Q: How does a nanobody grip a site where glutamates and a lysine lie among leucines and prolines? Covering such a surface means shielding the greasy side chains without stranding the charges. The target is a MoaD/ThiS family protein.

Target sequence: MLIRAYHKLIELSLSFEPPFNELTKTLYKKFKFNKPITVKELLEYLRGEYGEEFYNLIWDKKKEGEFSSFLSIIINGISYRSDNFLNIQLKNEDDITFLYLYFGG

Starting nanobody: QVQLQESGGGLVQPGGSLRLSCAASGFTLGISSDSWVRQAPGEGREWVSSIISINGKTWYADSVKGRFTIARDNVKNTLYLLMDSLKSDDTAVYYCAKFIYAPGVKPERYWGQGTQVTVSS

A: All structures and binding outcomes here come from computation rather than measurement. Numbering is sequential along each chain, not an antibody scheme.

At the start, binder S33 hydrogen-bonds to target E17, while binder R109 forms a salt bridge with it and hydrogen-bonds to the backbone of target L27. The binder's framework and CDR2 cover the target from P18 to L27, and its CDR3 reaches target I74, G77 and T97.

Q: Is the F99Y+R109G variant predicted to bind less well than the start?

A: Yes, far less well. In CDR3, F99 originally rests against target E17 and T97. Tyrosine adds a hydroxyl there, while glycine removes the salt bridge to E17. No reliable pose emerges, and either swap could be responsible.

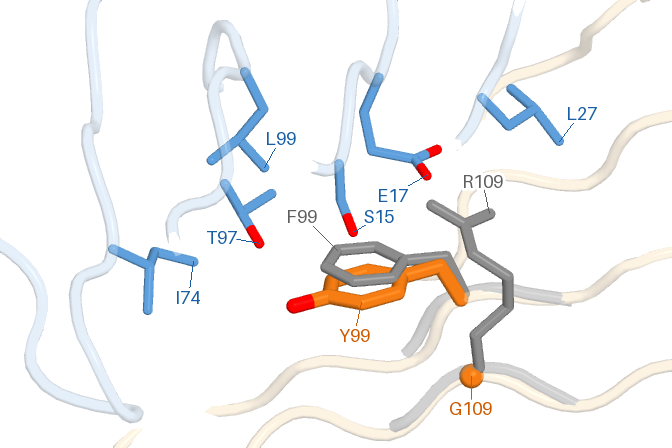
F99Y+R109G overlaid on the earlier pose, with old side chains gray, new ones orange and target residues, including E17, L27 and T97, blue. Throughout, dashed lines are the polar contacts of just the one model drawn; the text goes by what most predictions agree on, which may be fewer bonds.

Q: How would binding shift if the binder took on S50G+R109Y?

A: It would likely weaken sharply, by the prediction. Glycine lacks the hydroxyl that S50 in CDR2 offers target N21, and tyrosine cannot replace arginine's charge beside target E17. Those losses may explain why the design finds no settled pose.

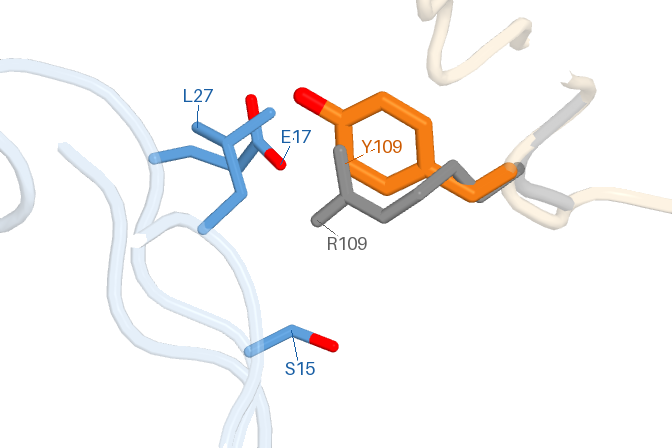
R109Y overlaid on the earlier pose, near target S15, E17 and L27.

Q: What happens to predicted affinity with S33H+N55F?

A: It falls steeply, and the new contacts are uncertain. Histidine may be too bulky where S33 in CDR1 meets target E17. Binder N55, in CDR2, has no steady contact to lose.

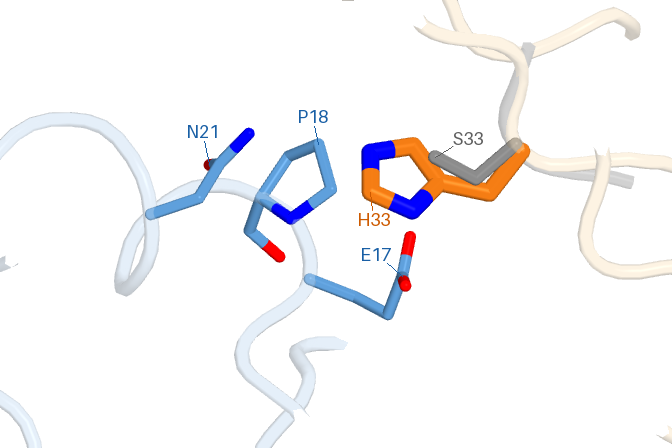
S33H overlaid on the earlier pose, near target E17, P18 and N21.

Q: Is N55V+F99D expected to bind less well than the start?

A: Yes, much less well, with no dependable pose. Aspartate would replace the ring lying against target E17 with a like charge, so repulsion is plausible, though the valine's part is unknown.

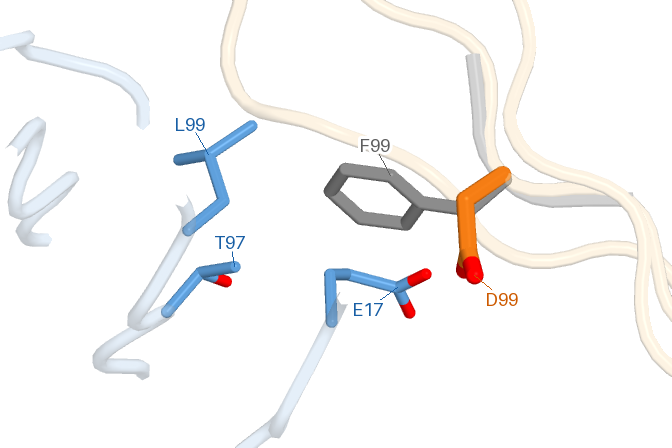
F99D overlaid on the earlier pose, near target E17, T97 and L99.

Q: How would binding respond to S33G+S50R?

A: It is predicted to weaken greatly. The serine hydroxyls that bond to target E17 and N21 both disappear, and a long arginine may not fit in a serine's space. Where this binder would sit is unclear.

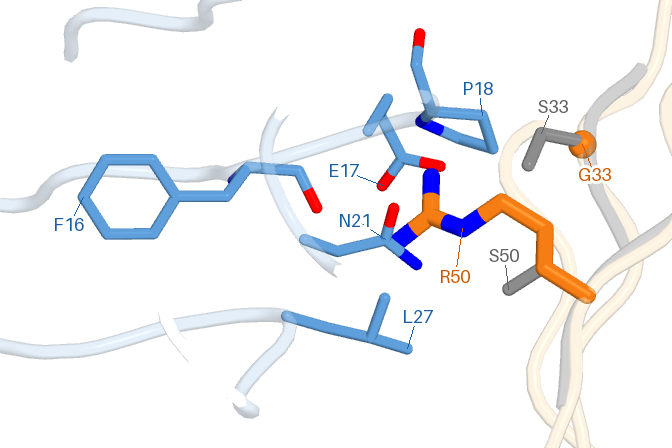
S33G+S50R overlaid on the earlier pose, near target E17, N21 and L27.

Q: Describe the change in predicted affinity from I52F+W59Q.

A: It drops a long way. In the starting CDR2, both residues lie against target P18, and W59 also covers target E22. Proline stacks well on aromatic rings, so losing tryptophan could matter, but no trustworthy pose shows whether phenylalanine compensates or crowds.

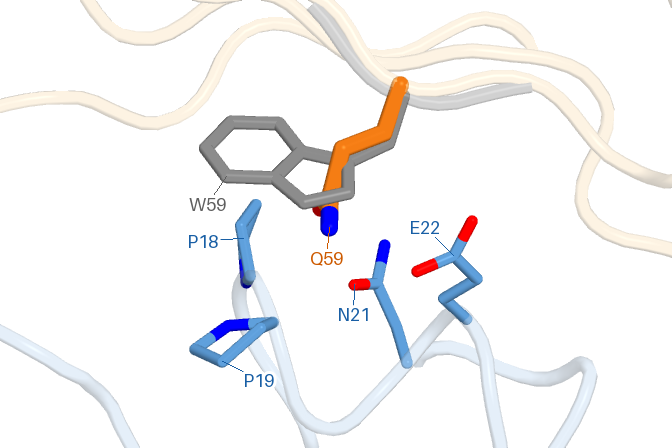
W59Q overlaid on the earlier pose, near target P18, P19 and E22.

Q: Does F99R+R109Y bind less well in the predictions?

A: Yes, less well. The design gives up the salt bridge from binder position 109 and replaces the ring at 99 with arginine. That charge might in principle reach target E17, but the pose is too uncertain to tell.

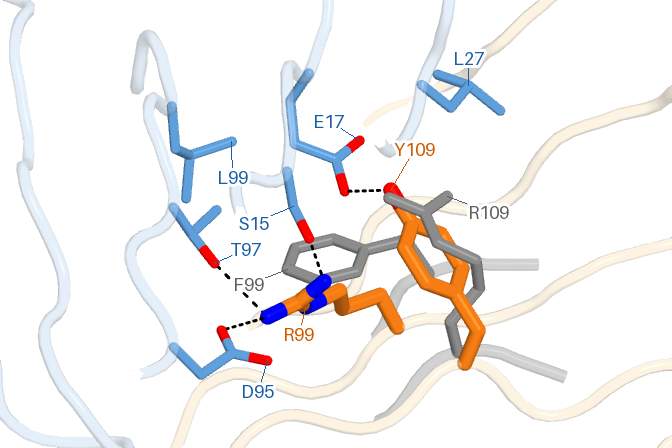
F99R+R109Y near target E17, L27, D95 and T97.

Q: What would S33R+F99D do to binding?

A: Modelled binding weakens severely, and no clear pose remains. Both original residues touch target E17. Arginine could attract it but may be too large for serine's place, while aspartate could repel it.

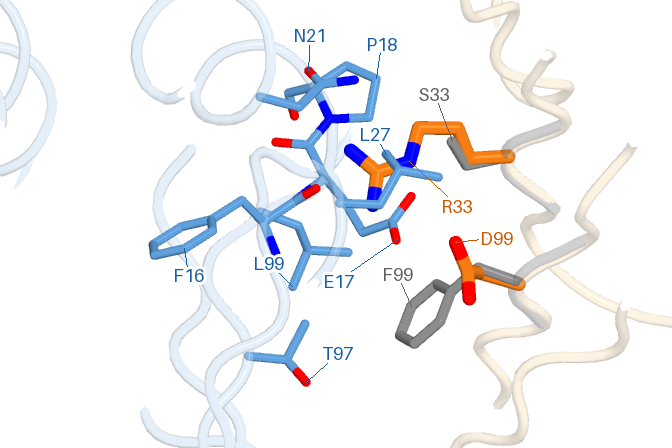
S33R+F99D overlaid on the earlier pose, near target E17, N21 and T97.

Q: How does predicted affinity change with F99H+R109S?

A: It falls heavily. Histidine is more polar than the phenylalanine against target T97, and serine has neither arginine's reach nor its charge for target E17. Without a firm pose, these reasons remain inferences.

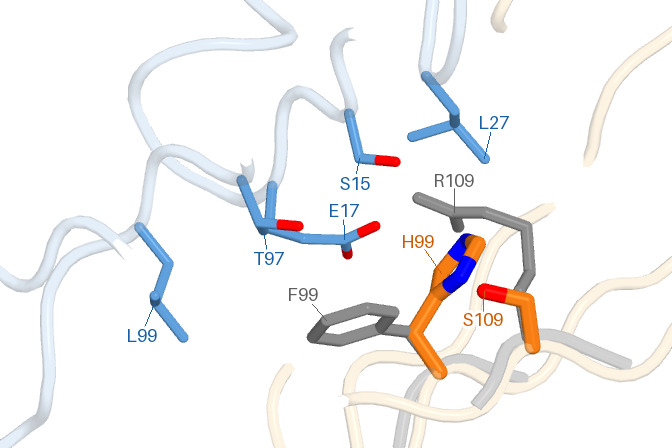
F99H+R109S overlaid on the earlier pose, near target E17, L27 and T97.

Q: Is N55W+Y101A a weaker predicted binder than the start?

A: Yes, far weaker, with its placement unresolved. Binder Y101 in CDR3 lies against target I74 and L101 and hydrogen-bonds to target S79. Alanine offers neither ring nor hydroxyl, although the added tryptophan may also hurt.

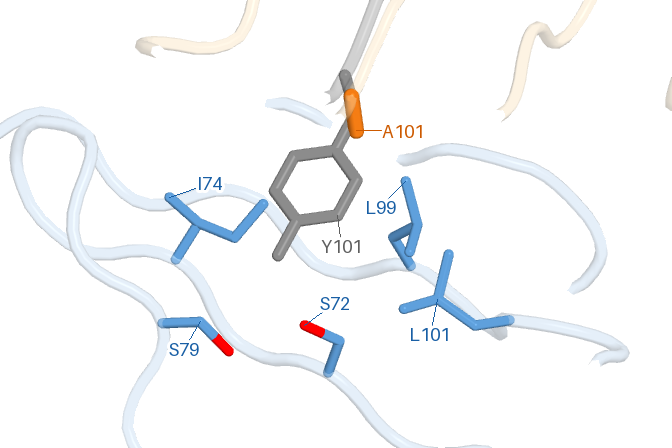
Y101A near target I74, S79 and L101.

Q: How would binding shift with F99M+R109S?

A: It is expected to weaken greatly, again without a convincing pose. Methionine keeps binder position 99 hydrophobic, so suspicion falls on losing arginine's bonds to target E17 and L27, though that swap is not isolated.

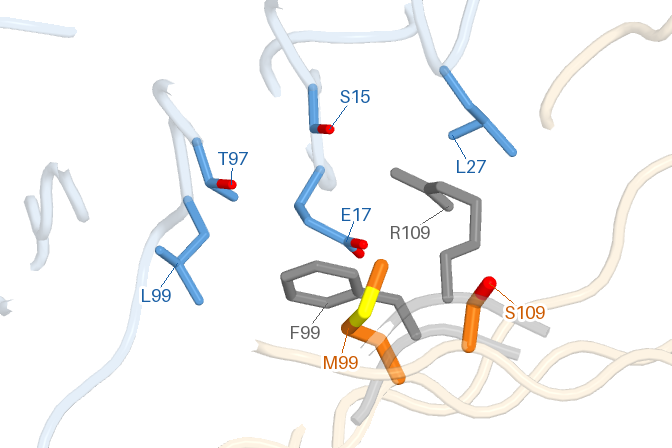
F99M+R109S near target E17, L27 and T97.

Q: Describe what I31Y+K57A does to predicted affinity.

A: It rises, making this the best design so far. In CDR1, I31 only grazes target L101, whereas tyrosine settles against both target L99 and L101, although binder Y101 loses its contact with the latter. The broad ring probably covers these leucines better. Binder position 57 has no steady contact before or after, but may still contribute.

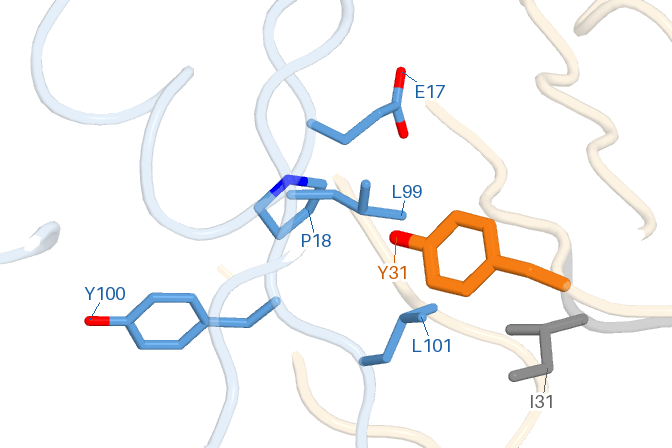
I31Y near target E17, L99 and L101.

Q: With those swaps kept, does adding V105R+K106R weaken predicted binding?

A: No, it improves, and this becomes the best design so far. In CDR3, K106 only brushes target G77 and D95, while R106 rests against target N76, whose amide may suit arginine's flat, polar tip. Binder position 105 skims target G77 either way, and the credit cannot be divided.

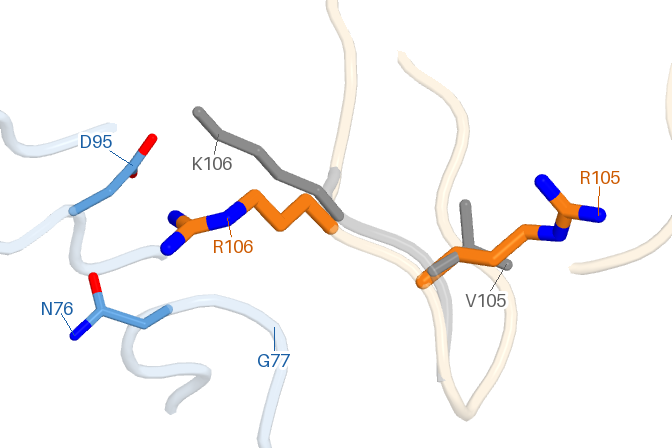
V105R+K106R near target N76, G77 and D95.

Q: How would binding shift if that design took on S53L+F99L?

A: Predicted binding stays about the same, so neither swap is kept. Binder position 53 makes no steady contact either way. Leucine at binder 99 still touches target E17 but leaves target T97, which binder P107 picks up. An aromatic ring seems dispensable here.

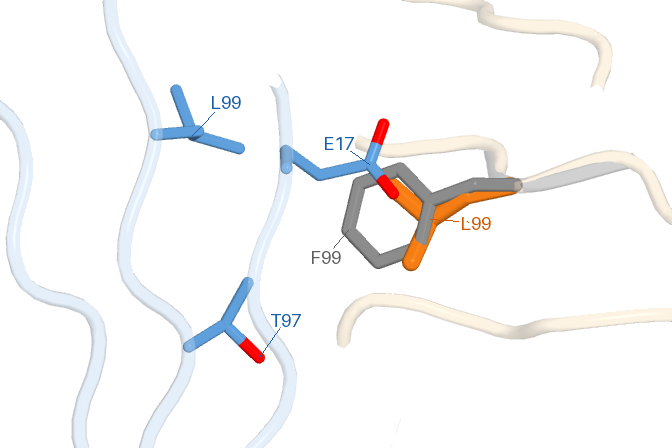
F99L near target E17, T97 and L99.

Q: What is the change in predicted affinity with Y31N+R106K?

A: It falls far below the best design so far. There, binder Y31 hydrogen-bonds to target E17 as well as covering the leucines. Asparagine makes no steady contact, and lysine trades packing against target N76 for a light touch on G77. Binder Y101 gains contact with target L99, apparently too little to compensate.

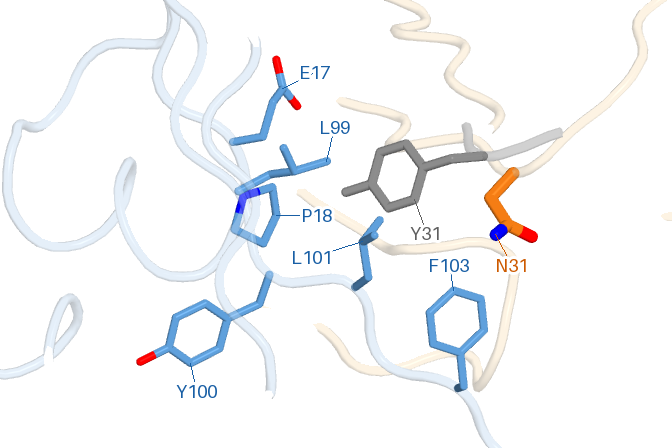
Y31N near target E17, L99 and L101.

Q: Is F99K+P107V predicted to bind less well than the best design so far?

A: Yes, far less well. Lysine forms a salt bridge with target E17 and bonds to the backbone of target L27. Valine exchanges proline's contact with target I74 for packing and a backbone hydrogen bond to target D95. But the pose shifts, and despite gains elsewhere, binder Y31 loses target E17, L99 and L101, which may outweigh the new bonds.

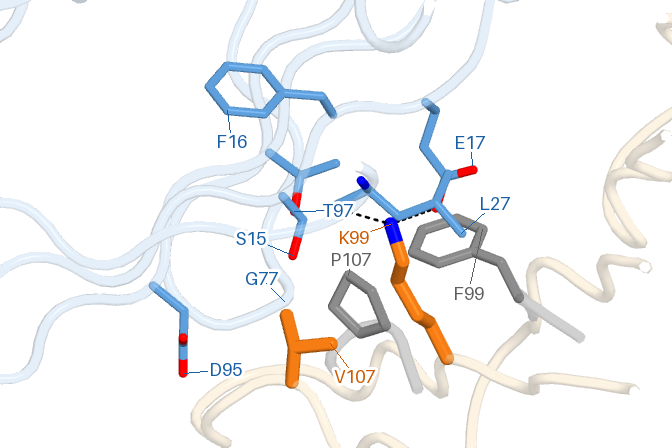
F99K+P107V near target E17, L27 and D95.

Q: How would binding respond to Y31I+S33K?

A: It is predicted to weaken sharply, leaving no reliable pose. Isoleucine gives up tyrosine's ring and hydroxyl, and lysine, despite complementing target E17 in charge, may be too long for serine's place.

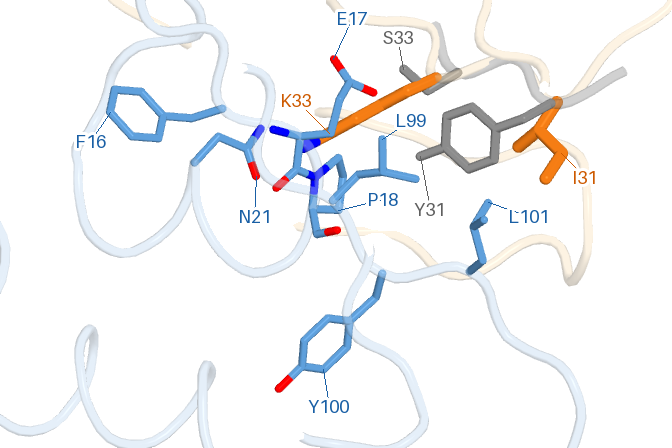
Y31I+S33K overlaid on the earlier pose, near target E17, L99 and L101.

Q: Describe the change in predicted affinity from Y31L+S33Q.

A: It drops steeply. Both hydroxyls that bond to target E17 are gone. Leucine's side chain cannot donate a hydrogen bond, and glutamine may overreach, though the new arrangement is uncertain.

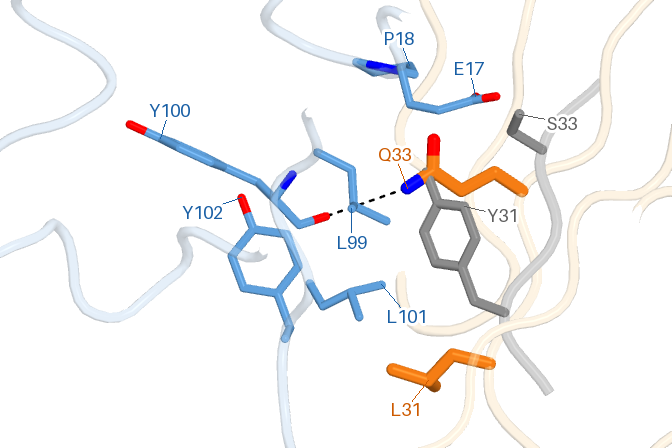
Y31L+S33Q near target E17, L99 and L101.

Q: Which design is best overall?

A: The one carrying I31Y+K57A+V105R+K106R, which has a confidently modelled interface and is predicted to bind far better than the start.

Its sequence: QVQLQESGGGLVQPGGSLRLSCAASGFTLGYSSDSWVRQAPGEGREWVSSIISINGATWYADSVKGRFTIARDNVKNTLYLLMDSLKSDDTAVYYCAKFIYAPGRRPERYWGQGTQVTVSS

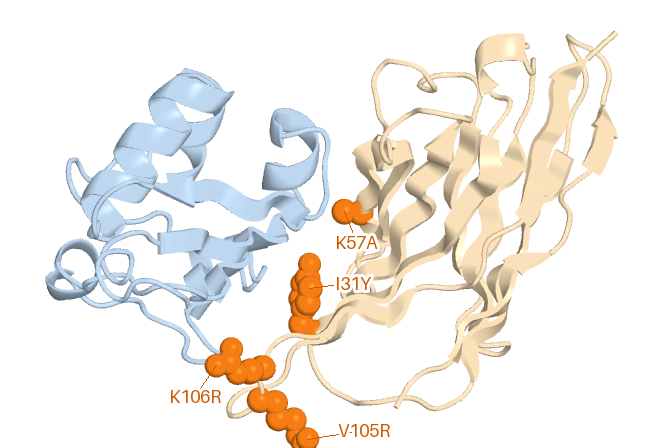
The final complex, with the target pale blue, the binder pale orange and side chains that differ from the start as orange spheres.

Q: What does this target want from a binder?

A: The predictions favor surrounding target E17 with hydroxyls from binder Y31 and S33 and the charge of R109. They also favor a ring at binder 31 over target L99 and L101, arginine at binder 106 against target N76, and phenylalanine or leucine at binder 99. Binder W47, S50, I52 and W59 cover the target's P18 to L27 stretch, binder K65 pairs with target E22, and binder Y101 and P107 cover target I74.

They disfavor designs that replace binder S33 or R109, put a charge at 99, or strip the rings from 31, 59 or 101. Every swap comes paired with another, so each single-position preference remains an inference.